Mutating a nanobody against a transcriptional regulator

The target is a transcriptional regulator, or possibly one domain of it: MGGLMHSTTTAFTHRGYLLNCAPARASDGSFQPYVVISRSSDGELVANRFFPSDLHFNDEDSAIAHARDWAVRWIDASSLTI

The starting nanobody, numbered sequentially along its chain, is: QVQLQESGGGLVQPGGSLRLSCAASGDTSGINVMGWYRQAPGHQRELVAVKFGEDFIKYTESVKGRFTISRDNARKMVYLQMNSLKPEDTAVYYCNAGRARNGLVIEREYLYWGQGTQVTVSS

All structures and binding effects described here are computed predictions, and none has been tested by experiment.

The binder's Phe56, in CDR2, lies against the target's Ala24, Gln32, Tyr34 and Phe50. Does asparagine in its place improve recognition of the target? No, predicted recognition worsens, and the starting design remains the running best. The mutant has no reliably modeled pose, but a small polar amide is probably a poor substitute for a ring on this largely nonpolar patch.

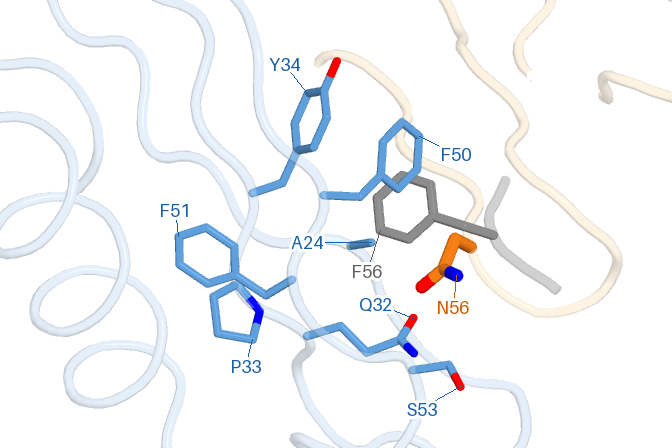
Asparagine (orange) in place of binder Phe56 (gray), with target residues in blue, including Ala24, Gln32, Tyr34 and Phe50. The close-ups each come from a single predicted structure, whose polar contacts are dashed; the text goes by what most predictions agree on, which may be fewer bonds.

The binder's Lys58, also in CDR2, rests on the target's Ala22, Pro23, Ala24 and Tyr34. Does phenylalanine in its place make a better, worse or equivalent binder? A far better one, by prediction, and this mutant becomes the running best. The ring meets the same four residues, while the binder's framework Tyr37 gains a hydrogen bond to target Asn48. The uncharged patch likely suits a flat hydrophobic ring better than a flexible, charged chain.

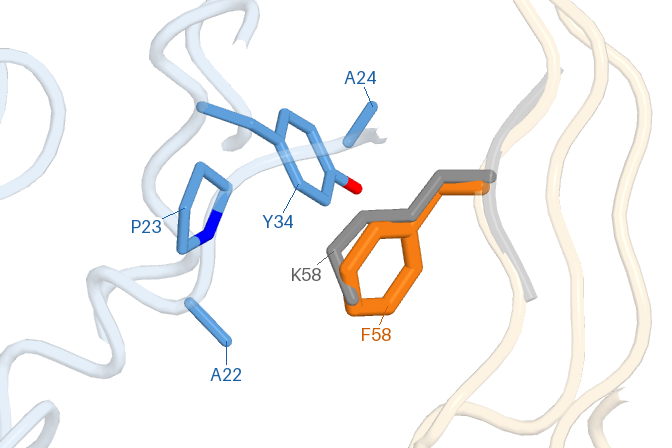
Phenylalanine in place of binder Lys58, with target Ala22, Pro23, Ala24 and Tyr34.

In CDR3, the binder's Leu104 touches the target's Arg49, Trp70 and Trp74. Would isoleucine in its place hurt how the binder sticks? No, the prediction shows no real effect, and leucine stays. Isoleucine reaches Arg49 and Trp70 but not Trp74, and the hydrogen bond from binder Tyr37 to target Asn48 disappears. The exact shape of this hydrophobic side chain seems to matter little.

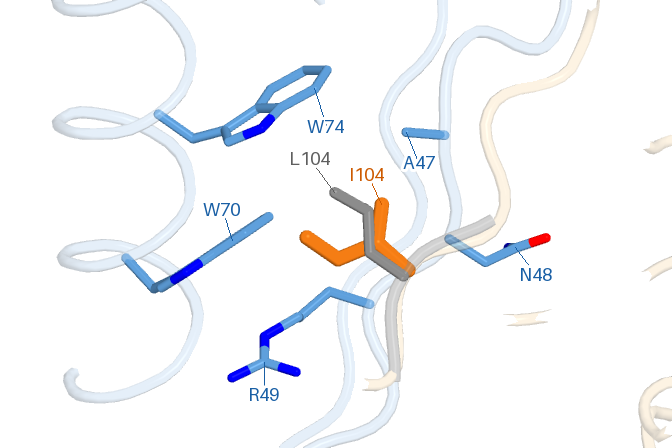
Isoleucine in place of binder Leu104, with target Arg49, Trp70 and Trp74.

The binder's Gly103, in CDR3, forms a hydrogen bond with the backbone of target Phe50. Would threonine in its place count as an affinity-maturing mutation? No, it sharply erodes predicted affinity, and glycine is kept. No dependable pose emerges. Threonine branches at its beta carbon, right beside the main chain, which may keep the loop from lying properly along the target's strand.

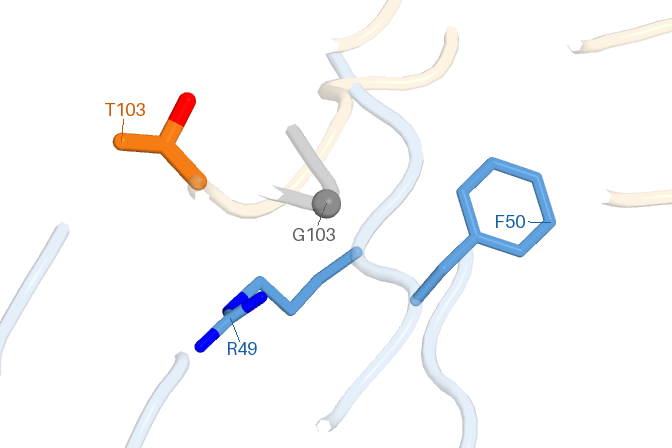
Threonine in place of binder Gly103, overlaid on the earlier pose, with target Arg49 and Phe50.

The binder's Phe58 covers the target's Ala22, Pro23, Ala24 and Tyr34. Is binding lower or higher with tyrosine in its place? Lower, as modeled, so phenylalanine stays. Tyrosine touches the same four residues, so the contacts do not explain the decline. Possibly its hydroxyl gives up water without finding a hydrogen-bonding partner.

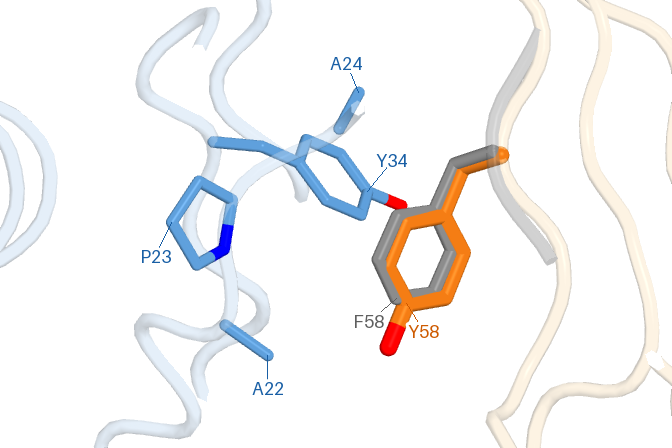
Tyrosine in place of binder Phe58, with target Ala22, Pro23, Ala24 and Tyr34.

The binder's Val50, in CDR2, sits against target Tyr34 and Phe50, and its Asn102, in CDR3, has a backbone hydrogen bond to target Arg49. Compared with the running best, does binding improve with tryptophan in place of Val50 and tyrosine in place of Asn102? No, predicted binding declines steeply, and neither mutation is kept. The mutant cannot be placed on the target with confidence. Tryptophan may be too bulky for valine's space, but either mutation could be responsible.

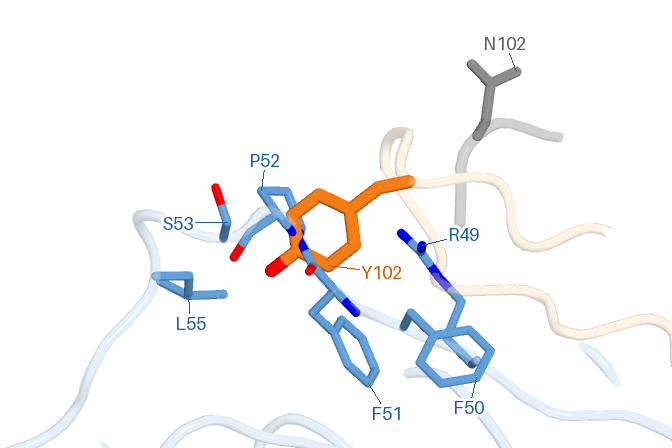
Tyrosine in place of binder Asn102, overlaid on the earlier pose, with target Arg49, Phe50, Phe51 and Pro52.

Does glutamine in place of the binder's Gly103, the backbone partner of target Phe50, confer improved recognition? No, computed recognition worsens, and glycine remains. Glutamine trades the bond with Phe50 for a backbone hydrogen bond to target Arg49. The binder's Asn102 loses its own bond to Arg49, and its Glu107 no longer lies against target Leu45 and Val46. This suggests that the loop shifts to accommodate the long side chain.

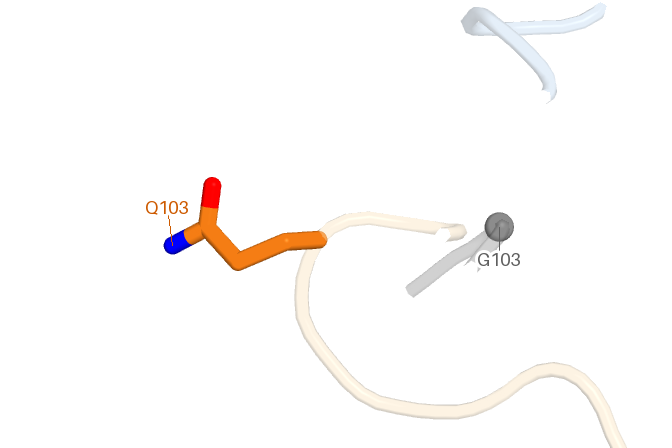
Glutamine in place of binder Gly103, with the earlier binder overlaid on the new pose.

The binder's Val105, in CDR3, pairs backbone to backbone with target Asn48. Is the mutant with aspartate in its place better, worse or equivalent? It is predicted to be a far worse binder, and valine stays. There is no trustworthy pose to inspect. Aspartate is a poor strand former and is costly to remove from water, so it may disrupt the pairing.

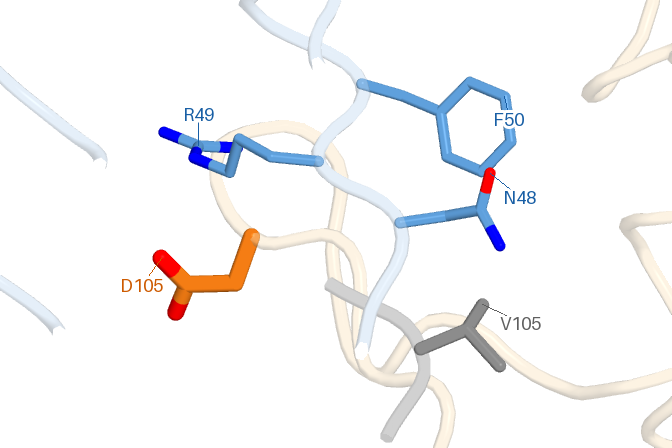
Aspartate in place of binder Val105, overlaid on the earlier pose, with target Asn48, Arg49 and Phe50.

Would valine in place of the binder's Gly103, which bonds to the main chain of target Phe50, hurt how the binder sticks? Yes, it is predicted to hurt badly, and the mutant is set aside. Its bound position is uncertain. Valine resembles threonine in shape but has no hydroxyl, so their similar outcomes point to beta branching more than polarity.

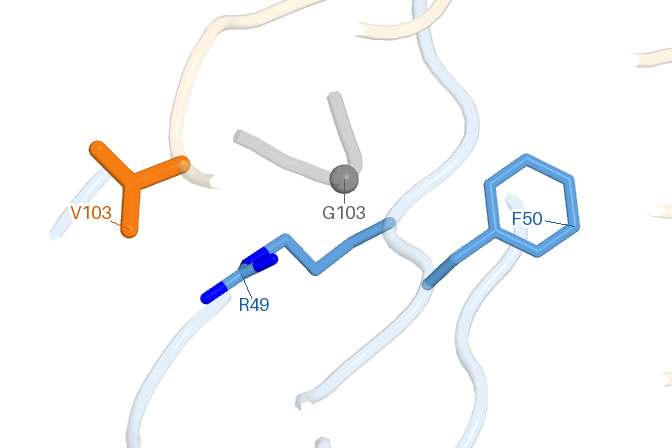
Valine in place of binder Gly103, overlaid on the earlier pose, with target Arg49 and Phe50.

The binder's Phe52, in CDR2, leans on target Phe50. Would lysine in its place be an affinity-maturing mutation? Yes, predicted affinity rises, and this mutant is the new running best. Lysine still touches Phe50, while the binder's Leu104 loses contact with target Arg49. These contacts do not account for the gain. Perhaps lysine's hydrocarbon stem supplies enough packing while its charged tip stays in water.

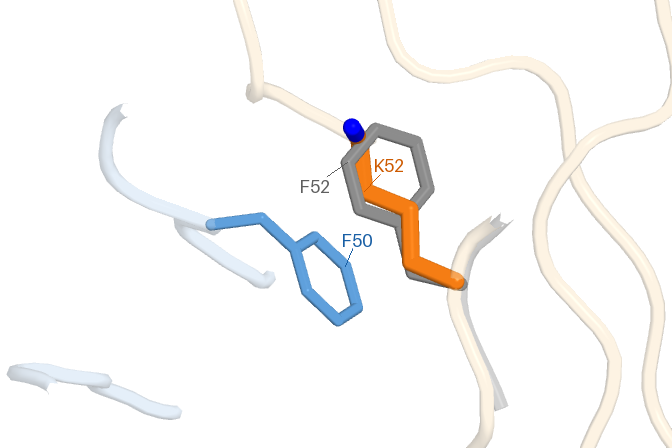
Lysine in place of binder Phe52, with target Phe50.

In CDR3, the binder's Glu107 touches target Leu45 and Val46, pairs with the Val46 backbone and sits near the like charge of target Glu44, while its Leu111 makes no lasting target contact. Is binding lower or higher with isoleucine in place of Glu107 and serine in place of Leu111? Much higher, by prediction, and both mutations enter the running best.

Ile107 keeps the packing and backbone bond and also reaches target Ala47, while Ser111 makes no lasting contact either. The binder's Arg108 gains a salt bridge with target Glu44, and its framework Gln44 gains a hydrogen bond to the backbone of target Asp42. Replacing a repelled charge with a hydrophobic strand former is a plausible cause, although the two mutations' contributions cannot be separated.

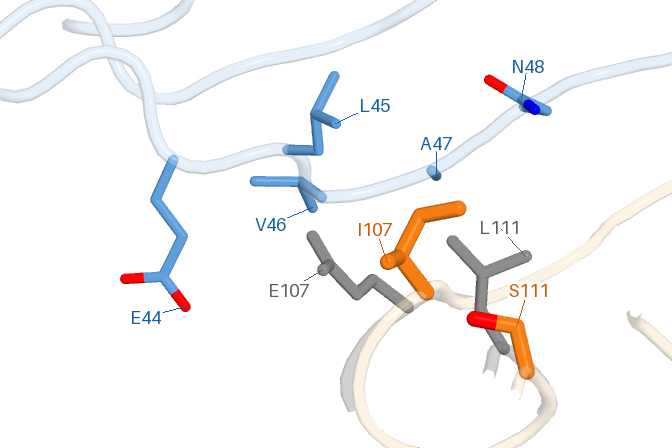
Isoleucine in place of binder Glu107 and serine in place of binder Leu111, with target Glu44 through Asn48.

The binder's Val105 pairs with the backbone of target Asn48, and its Arg108 forms a salt bridge with target Glu44 while lying near the positive target Arg39. Compared with the running best, does binding improve with lysine in place of Val105 and glycine in place of Arg108? No, modeled binding declines, and both are dropped. Lys105 keeps the backbone bond and also rests against Asn48, whereas Gly108 only grazes target Val46. The lost salt bridge or a looser loop may be the cause, though lysine could contribute too.

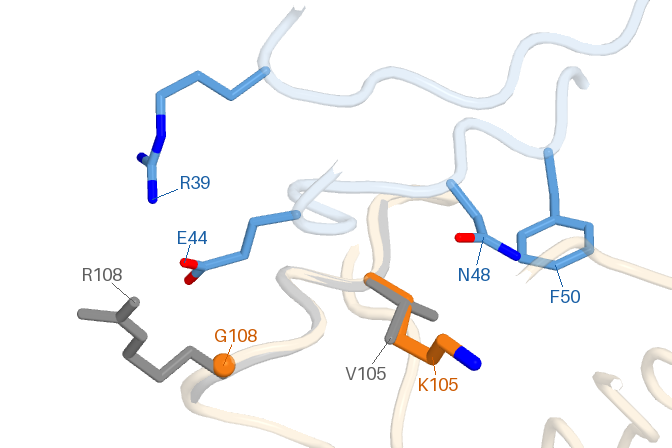
Lysine in place of binder Val105 and glycine in place of binder Arg108, with target Arg39, Glu44, Asn48 and Phe50.

The binder's Phe56 contacts the target's Ala24, Gln32, Tyr34 and Phe50. Does tyrosine in its place improve recognition? No, recognition is predicted to worsen, so phenylalanine stays. Tyrosine gains a hydrogen bond to the backbone of target Pro33 but loses contact with Tyr34. The binder's Asp55 also loses a backbone hydrogen bond to Gln32, while its Leu104 picks up target Trp70. Satisfying the hydroxyl may pull the ring from a more favorable seat.

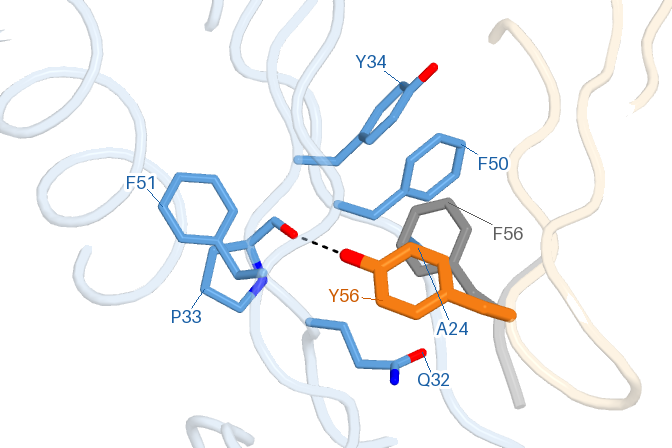
Tyrosine in place of binder Phe56, with target Ala24, Gln32, Pro33, Tyr34 and Phe50.

The binder's Val33, in CDR1, touches target Phe50. Does leucine in its place give a better, worse or equivalent binder? A far worse one, as computed, and valine is retained. Leucine still meets Phe50, and the binder's Asp55 loses contact with target Ser53, a small difference that hardly explains so large a drop. The longer side chain may crowd the residues gathered around Phe50.

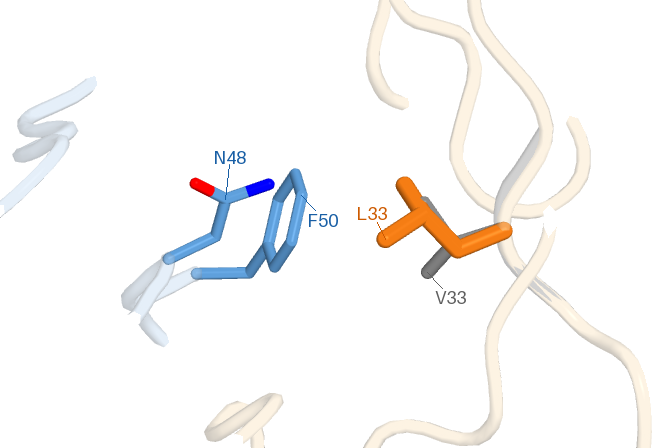
Leucine in place of binder Val33, with target Asn48 and Phe50.

The binder's Ile107 lies along target Leu45, Val46 and Ala47 and pairs with the Val46 backbone. Would tyrosine in its place hurt binding? No real effect is expected, and isoleucine stays. Tyrosine keeps those contacts, extends to target Val36 and Asn48, and hydrogen bonds to Asn48. Meanwhile, the bonds from binder Tyr37 to Asn48 and from binder Asp55 to target Gln32 are lost, so gains and losses may cancel.

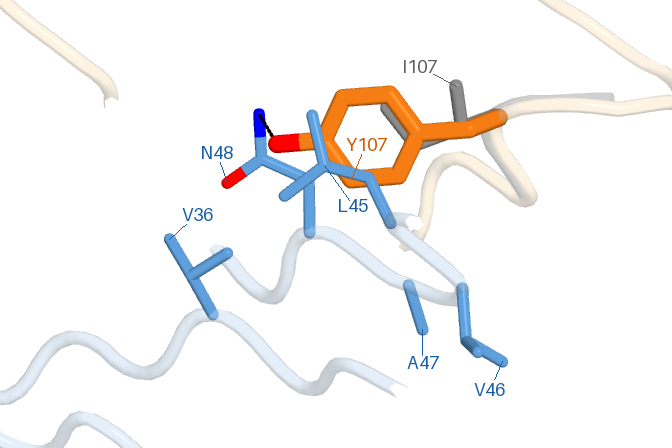
Tyrosine in place of binder Ile107, with target Val36 and Leu45 through Asn48.

In the current running best, the binder's Leu104 touches only target Trp74. Would isoleucine in its place mature affinity in this setting? No, predicted affinity stays about flat, and leucine is kept. Isoleucine touches target Trp70 instead, and the binder's Asp55 gains a hydrogen bond to target Ser53. Either of these helix tryptophans appears to offer an adequate hydrophobic surface.

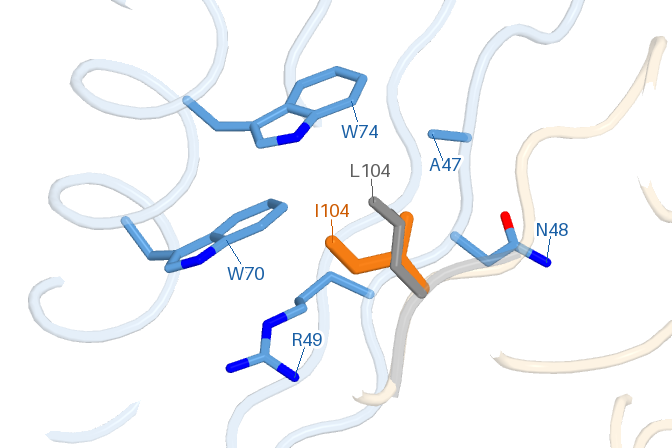
Isoleucine in place of binder Leu104, with target Ala47 through Arg49, Trp70 and Trp74.

Is binding lower or higher with isoleucine in place of the binder's Gly103, whose backbone bonds to that of target Phe50? Much lower, by prediction, and glycine stays. Isoleucine preserves that bond and touches target Arg49, Phe50 and Pro52, but backbone hydrogen bonds from binder Asp55 to target Gln32 and from binder Asn102 to Arg49 vanish. As with threonine and valine, the beta branch probably strains the loop, outweighing the added contacts.

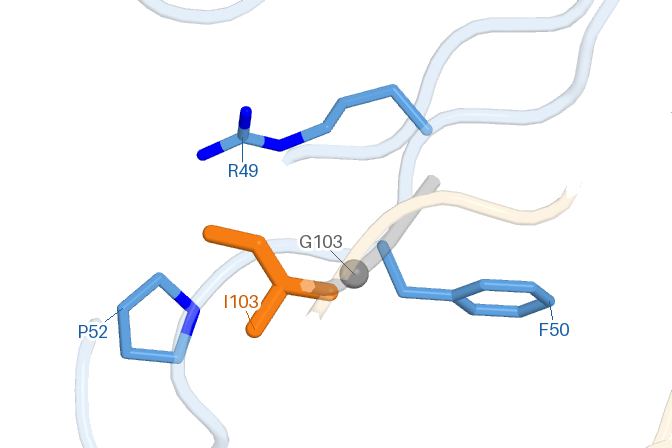
Isoleucine in place of binder Gly103, with target Arg49, Phe50 and Pro52.

The binder's Gly103 offers target Phe50 only a backbone hydrogen bond. Compared with the running best, does the mutant with asparagine in its place bind better? No, predicted binding is on a par, and glycine is retained. Asparagine keeps the bond and rests against target Phe50 and Phe51. The binder's Arg45 also gains contact with target Leu45, and its Leu104 with target Trp70. Asparagine has no beta branch and can adopt backbone angles otherwise typical of glycine, which may explain why it is tolerated.

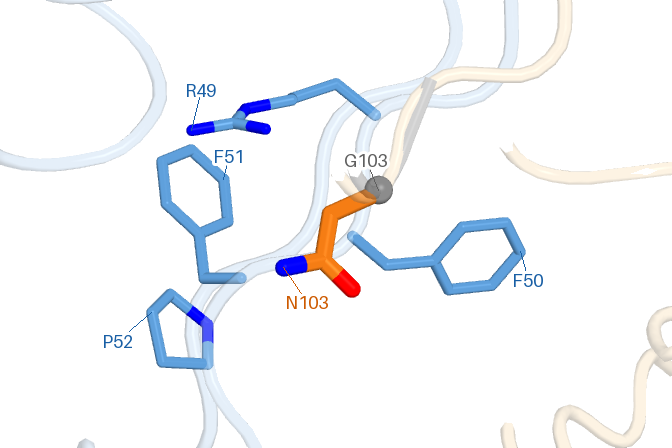
Asparagine in place of binder Gly103, with target Arg49, Phe50, Phe51 and Pro52.

The binder's Phe58 covers target Ala22, Pro23, Ala24 and Tyr34, and its Ile107 runs along target Leu45, Val46 and Ala47. Does glycine in place of both confer improved recognition? No, modeled recognition worsens greatly, and neither mutation is kept. Gly58 merely brushes Ala24, Gly107 retains only the backbone bond with Val46, and binder Gln44 loses its bond to target Asp42. Lost hydrophobic packing and added flexibility are likely causes, though each position's share is unknown.

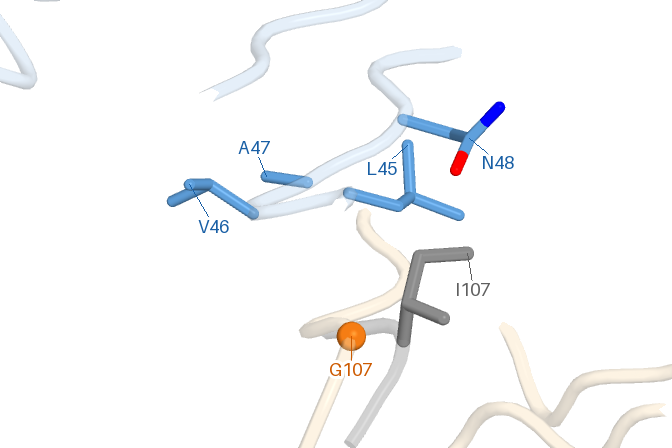
Glycine in place of binder Ile107, with target Leu45 through Asn48.

Which design comes out best overall? It is the one with lysine in place of Phe52, phenylalanine in place of Lys58, isoleucine in place of Glu107 and serine in place of Leu111. It is predicted to bind far better than the starting nanobody, and its interface is modeled with confidence.

Its sequence is: QVQLQESGGGLVQPGGSLRLSCAASGDTSGINVMGWYRQAPGHQRELVAVKKGEDFIFYTESVKGRFTISRDNARKMVYLQMNSLKPEDTAVYYCNAGRARNGLVIIREYSYWGQGTQVTVSS

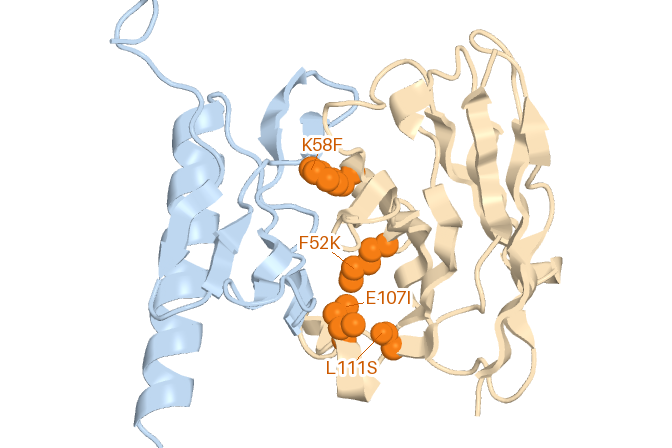
The whole final complex, with the target in pale blue, the binder in pale orange and side chains that differ from the start as orange spheres.

What does this target want from a binder? The predictions favor hydrophobic rings in CDR2, with Phe58 over target Ala22, Pro23, Ala24 and Tyr34, and Phe56 over target Ala24, Gln32, Tyr34 and Phe50. Even tyrosine does worse at both positions. Around target Phe50, the best design keeps compact valines at binder positions 33 and 50, and lysine is favored over phenylalanine at 52.

In CDR3, the predictions favor a backbone that pairs with target Phe50, Asn48 and Val46 through binder positions 103, 105 and 107. That calls for glycine or asparagine at 103, a strand former such as valine at 105, and a sizable uncharged side chain such as isoleucine or tyrosine at 107. Leucine or isoleucine serves at 104, which joins binder Ile106 in meeting the target's helix, and binder Arg108 complements target Glu44.

The predictions argue against beta-branched residues or glutamine at binder position 103, aspartate at 105, leucine at 33 and asparagine at 56. Less certainly, because the evidence comes from paired mutations, they discourage a negative charge near target Glu44, added bulk at binder positions 50 and 102, and stripping the side chains from 58, 107 or 108. Extra contacts alone are a poor guide, since several mutants gain them while losing existing hydrogen bonds and are predicted to bind no better.